Nanobody design against the Brevibacillus SCP-2 sterol transfer family protein

A loop tryptophan marks this site on the SCP-2 sterol transfer family protein from Brevibacillus. With a tyrosine and a leucine on nearby strands, it forms a hydrophobic patch bordered by polar and charged residues.

Target: MVVTIADSVRAFQQRLAAKTFLRTLTKGWERRIGLYIEDRDTGLMLSFSSDGCTLGEWPQEVQSDLLLSGRERDLVRLFSGDELSYLHARQSIRQTGALRDQLKLDALLRLTSLAGGGEAERPSPAVRDIS

Starting nanobody (VHH): EVQLVESGGGVVQPGGSLRLSCAASGSISSFREIAWYRQAPGKQRELVALILPGNLIHSADSVKGRFTISRVNAKDTVYLQMNSLRPEDTALYYCYMSRRESGRIVEYWGQGTLVTVSS

Computed backbone of the complex, before any changes:
């Protein structure tokens, strides 16, 4: 089974919800993060609010607050919860938008990592699959 | 080869509006990125607004909610509607388009149109 961006973001959503102290970082932070998938020429919108985040289609002409552009594989890795995968993917992803928003997203992605600051990462689910 | 010509700049009071136009000498339907950039005196050129394939739009935080980028492919023209103008919006505004040609990214820039926001 190929891990999709939706699968990876769902896992991230679950990790974010499990760490209730991170709600102070999302409190009052309402942002639309555009995820542009360069190898498919399509986009998704990750919307943050005080209660966490949701992923959906990017409505035409709705402006994003922060744009993350890259290949699908790198966007999947960005939300994987593995710190080394995140750092590698981040080098391949172009970020456009206010630095303050970039830093907050980075904090949310790193503080929800699976290994809790140095524990050996378990492999991401990567199984043979359909599309 | 495509040429881009901006127009619509001028002097306007704070709170005012302007609409910039960028006319292309050829079809714009093949461009992957279409954008407006600006450069204020003493500052680096910065992205103002961007259209990606599928009409996906991003705007710089400093202009979000005030500026709107749009395109009309039938006219080979790109627009920037600027509302609620502030003195810090004073800059030379450039039209930008890019696409892949012969295996590489080719960028096209206009010459710029000046916007001055002052009392």
């Amino acid at each position: 089974m190929v891990v999709t961006i939706a699968d990876s973001v769902r896992a991230f959503q679950q990790r974010l919800a499990a760490k209730t102290f991170l709600r102070t970082l999302t409190k009052g932070w309402e942002r639309r993060i555009g995820l542009y998938i360069e190898d498919r020429d399509t986009g998704l919108m990750l919307s943050f609010s005080s209660d966490g985040c949701t992923l959906g289609e990017w409505p035409q002409e709705v402006q994003s607050d922060l744009l993350l552009s890259g290949r699908e594989r790198d966007l999947v890795r960005l939300f994987s919860g593995d710190e080394l995968s995140y750092l590698h993917a981040r080098q391949s992803i172009r970020q456009t938008g206010a630095l303050r928003d970039q830093l907050k997203l980075d904090a949310l992605l790193r503080l929800t990592s699976l290994a809790g600051g140095g524990e050996a990462e378990r492999p991401s689910p990567a199984v043979r699959d359909i599309s | 080869e495509v040429q881009l010509v901006e127009s619509g700049g001028g002097v306007v009071q704070p709170g005012g509006s302007l609409r910039l136009s960028c006319a292309a000498s050829g079809s714009i339907s093949s461009f992957r990125e279409i954008a407006w950039y600006r450069q204020a005196p003493g500052k680096q050129r910065e992205l103002v607004a961007l259209i990606l394939p599928g009409n996906l739009i991003h705007s710089a935080d400093s202009v979000k909610g005030r500026f709107t980028i749009s395109r009309v492919n039938a006219k080979d023209t790109v627009y920037l509607q600027m509302n609620s103008l502030r003195p810090e919006d004073t800059a030379l505004y450039y039209c930008y388009m890019s696409r892949r040609e012969s295996g590489r990214i080719v960028e096209y820039w206009g010459q710029g149109t000046l916007v001055t926001v002052s009392s």

Every structure and outcome here is computed, and none is measured. Numbering is sequential along each chain, without an antibody scheme, and mutations are always in the binder.

1. Phenylalanine goes in place of Gly54, a CDR2 residue that only grazes target Gln60. What this does, basically, is cut predicted binding sharply. No reliable pose emerges, so a poor fit for the rigid ring is only a guess.

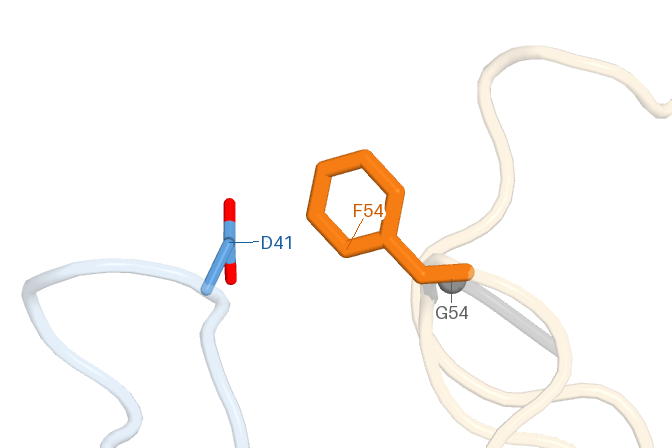
Phenylalanine (orange) in place of Gly54 (gray), with target Asp41 (blue). These views use one predicted model apiece and draw its polar contacts as dashes; some don't hold up in repeat predictions, and the text doesn't count them.

2. CDR2 takes asparagine in place of Leu52 and arginine in place of Leu56. Both leucines rest on target Tyr36, the first also on Leu67 and the second on Trp58. This variant is predicted to bind far less strongly than the start. It finds no dependable placement, plausibly because two polar groups now face the hydrophobic patch.

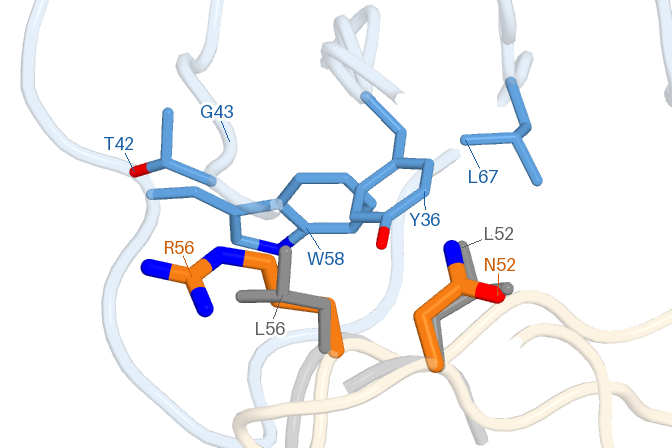
Asparagine in place of Leu52 and arginine in place of Leu56, with target Tyr36, Trp58 and Leu67.

3. Alanine in place of Leu52 comes with leucine in place of Ile57, which lies against target Glu61 and Gln63 and pairs backbones with Ser64. Here the mutations greatly lower predicted binding. The pose is uncertain. Lost cover for target Tyr36 and Leu67 may be responsible, though neither mutation is isolated.

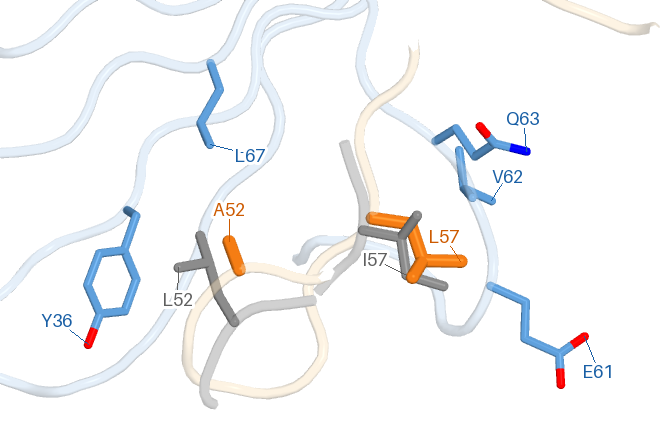
Alanine in place of Leu52 and leucine in place of Ile57, with target Tyr36, Gln63 and Leu67.

4. Lysine goes in place of both Arg32 in CDR1 and Gly54. The arginine skims target Tyr36, Glu38 and Asp41, and the glycine skims target Gln60. The pair yields a tighter predicted binder and becomes the running best. Lys32 forms a salt bridge with target Asp41, while Lys54 only brushes target Asp41, Thr42 and Gln60. Positive charge likely suits this acidic edge, but the credit cannot be divided.

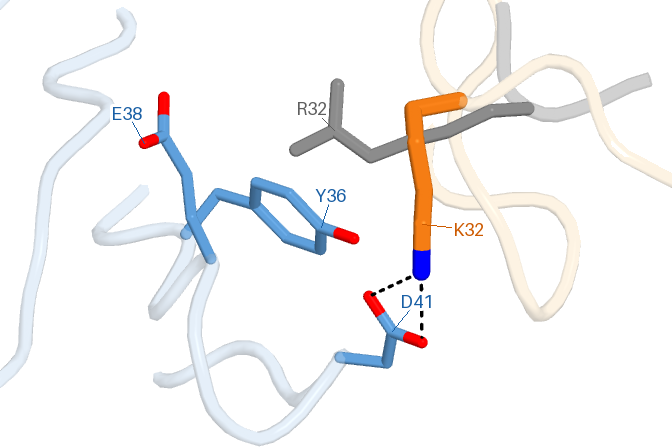
Lysine in place of Arg32, with target Tyr36, Glu38 and Asp41.

5. Glutamine goes in place of Glu33, the CDR1 salt-bridge partner of target Arg94, and tyrosine in place of His58, which hydrogen-bonds to target Ser64 from CDR2. The net effect is reduced predicted binding. Gln33 bonds to target Ser69 instead, and Tyr58 lies against target Asp65, Thr96 and Gly97. Either the lost bridge or the lost Ser64 bonds could explain the drop.

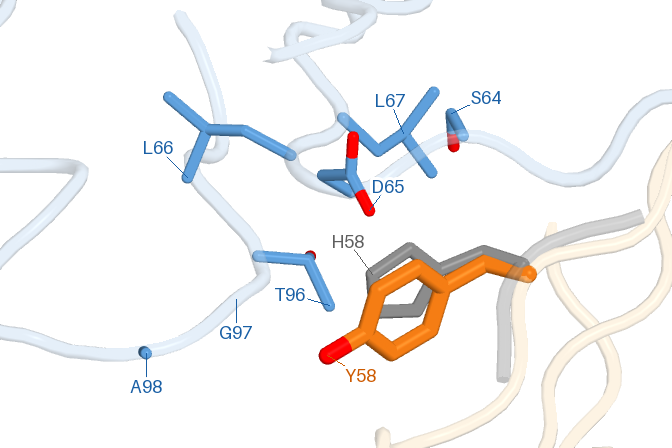
Tyrosine in place of His58, with target Ser64, Asp65, Thr96 and Gly97.

6. Aspartate in place of Glu33 shortens the partner of target Arg94, and isoleucine in place of Leu56 reshapes the contact with target Tyr36 and Trp58. The variant is expected to bind much less strongly. Those contacts all persist and do not explain the loss. Binder Ile57, however, loses its backbone bond to target Ser64, suggesting a shifted CDR2.

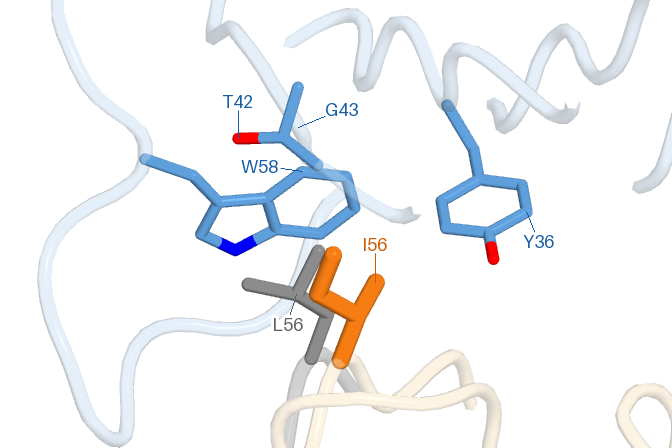
Isoleucine in place of Leu56, with target Tyr36 and Trp58.

7. Aspartate in place of Glu33, opposite target Arg94, now accompanies glutamine in place of Ser59, which hydrogen-bonds to target Gln63. Here the pair lowers modelled binding. The salt bridge survives, but Gln59 merely leans on Gln63, and binder Lys64 loses its bond to the target's Ser64 backbone. Glutamine may be too long, although the aspartate could also contribute.

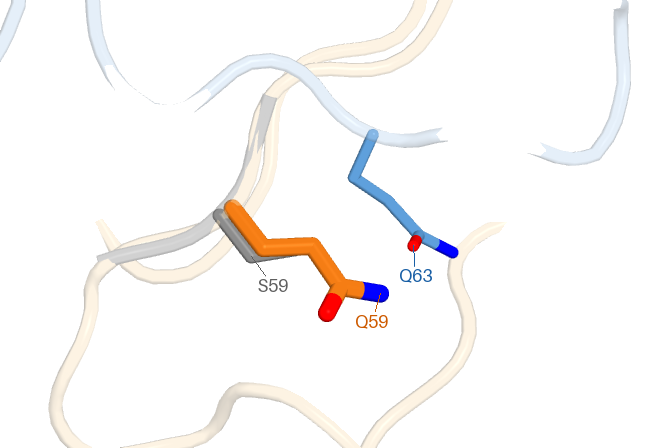
Glutamine in place of Ser59, with target Gln63.

8. Tryptophan goes in place of Lys32, the partner of target Asp41, and asparagine in place of Ile57, which rests on target Gln63. Together they yield a looser predicted binder. Trp32 meets target Tyr36 and Arg94, and Asn57 adds a bond to the target's Gln60 backbone. These gains apparently cannot repay the loss of a salt bridge and a nonpolar side chain.

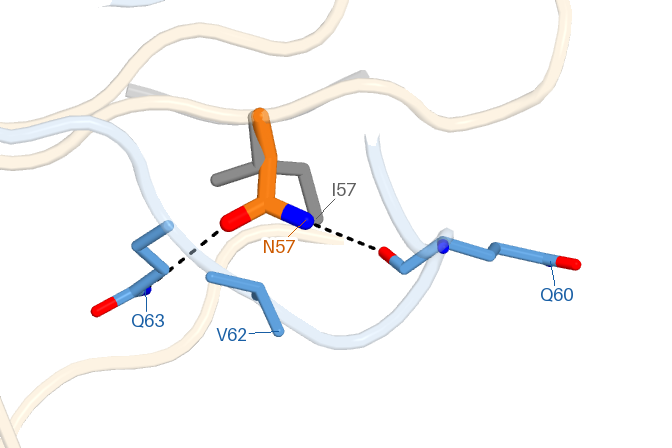
Asparagine in place of Ile57, with target Gln60, Val62 and Gln63.

9. Leucine goes in place of Ile57, beside target Gln63, and lysine in place of the binder's Arg100, a CDR3 residue without lasting target contact. What this does is boost predicted binding, and both mutations carry forward. Leu57 also reaches target Glu61, and binder Leu56 picks up target Thr42. Since Lys100 stays unengaged, better CDR2 packing is the likelier, though unproven, cause.

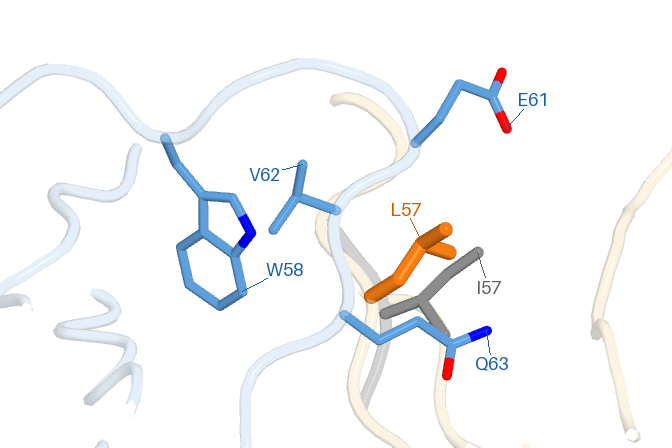
Leucine in place of Ile57, with target Glu61, Val62 and Gln63.

10. Phenylalanine goes in place of His58, which bonds to both the side chain and backbone of target Ser64 and touches target Asp65, Leu66, Leu67 and Thr96. The variant is predicted to bind less strongly. Phe58 keeps much of the packing but neither hydrogen bond, suggesting that histidine's ring nitrogens matter.

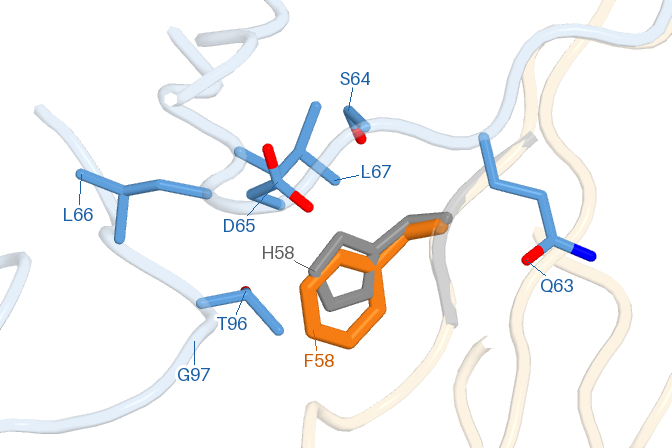
Phenylalanine in place of His58, with target Ser64, Asp65, Leu67 and Thr96.

11. Arginine in place of His58 changes the same partner of target Ser64. Here the mutation lowers computed binding steeply. No trustworthy pose results. Arginine can donate hydrogen bonds, but is perhaps too long to reproduce histidine's geometry.

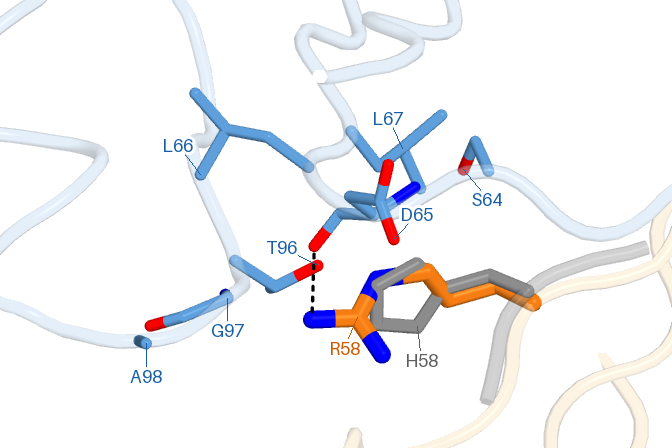
Arginine in place of His58, with target Ser64, Asp65 and Thr96.

12. Arginine goes in place of Leu56, which sits on target Tyr36, Thr42 and Trp58. Applied to the running best, it yields a looser predicted binder. Arg56 touches target Gly43 and Trp58 but leaves Tyr36 and Thr42, and binder Pro53 parts from target Asp41. A flexible, charged chain probably covers this patch poorly.

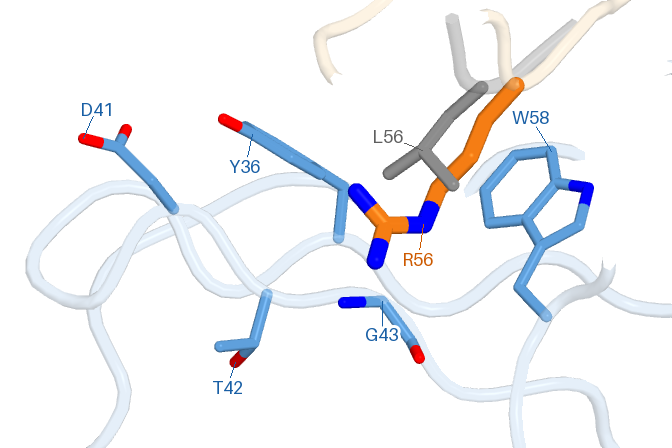
Arginine in place of Leu56, with target Tyr36, Gly43 and Trp58.

13. Arginine goes in place of Leu52, over target Tyr36 and Leu67. Basically, this reduces predicted binding severely. Arg52 keeps Tyr36 and bonds to target Ser69, but gives up Leu67 and approaches target Arg94. Charge repulsion likely compounds the lost hydrophobic contact.

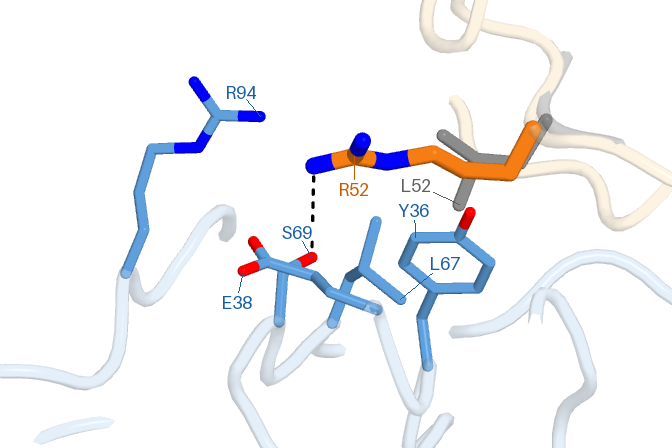
Arginine in place of Leu52, with target Tyr36, Leu67, Ser69 and Arg94.

14. Tryptophan goes in place of Leu56, against target Tyr36, Thr42 and Trp58. The variant is predicted to bind more strongly and becomes the running best. Trp56 retains those contacts, adds target Asp41 and Gly43, and hydrogen-bonds to the target's Trp58 backbone. Binder Leu50 and Leu52 gain packing too. The indole seems to suit the patch by combining a broad face with a hydrogen-bond donor.

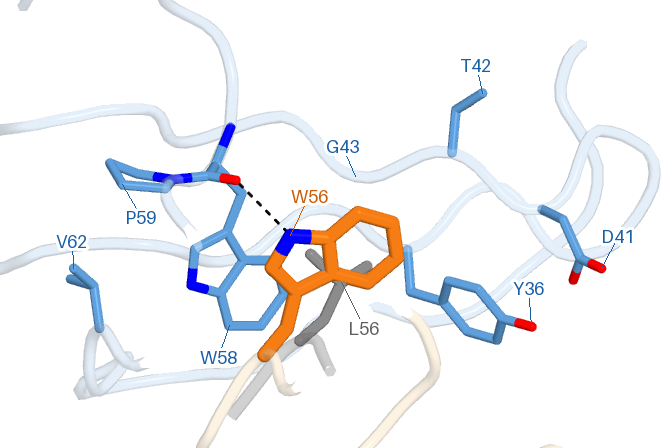
Tryptophan in place of Leu56, with target Tyr36, Asp41, Thr42, Gly43 and Trp58.

15. Methionine goes in place of Asn55 and glycine in place of Ser59, whose side chains bond to target Glu61 and Gln63 respectively. Here the pair lowers expected binding greatly. Only backbone bonds remain at both positions, and binder Leu57 loses hold of target Val62. The missing side-chain bonds, perhaps with glycine's flexibility, may loosen CDR2.

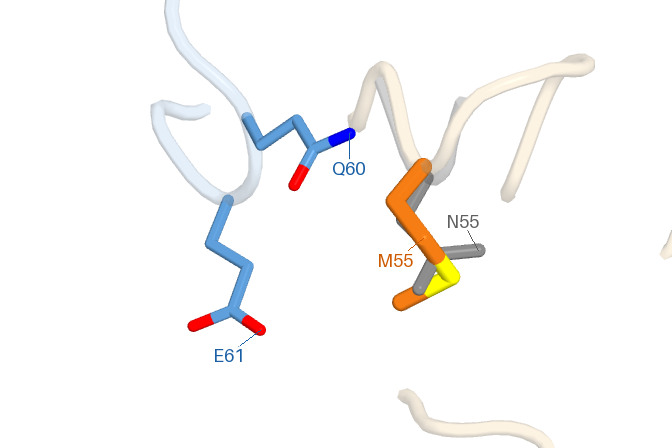
Methionine in place of Asn55, with target Gln60 and Glu61.

The overall best is variant 14, carrying Lys32, Lys54, Trp56, Leu57 and Lys100. It is predicted to bind far better than the start, with a confidently modelled interface.

Final design: EVQLVESGGGVVQPGGSLRLSCAASGSISSFKEIAWYRQAPGKQRELVALILPKNWLHSADSVKGRFTISRVNAKDTVYLQMNSLRPEDTALYYCYMSRKESGRIVEYWGQGTLVTVSS

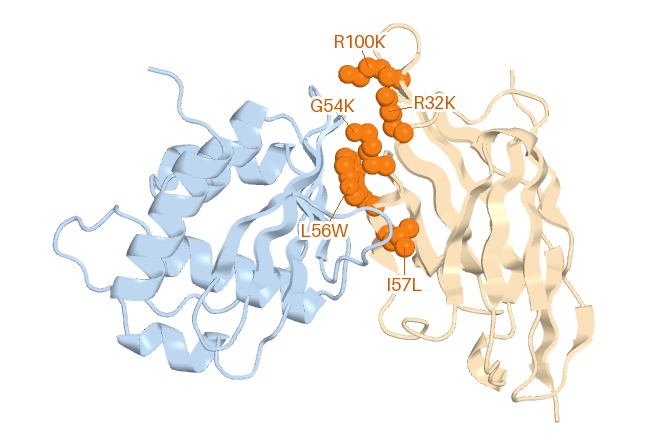
The final complex, with the target pale blue, the binder pale orange and side chains that differ from the start as orange spheres.

The predictions favor an interface carried by CDR2. The target's Tyr36, Trp58 and Leu67 patch is best covered by leucine at binder position 52 and tryptophan at 56. Along the target loop from Glu61 to Ser64, they favor backbone pairing supported by binder Leu57 and the hydrogen-bonding side chains of Asn55, His58 and Ser59. In CDR1, Lys32 and Glu33 complement target Asp41 and Arg94.

Single mutations argue against phenylalanine at binder position 54, arginine at 52, 56 or 58, and a ring at 58 that cannot hydrogen-bond. The preferences at 32, 33, 55, 57 and 59 rest on paired mutations and are less certain.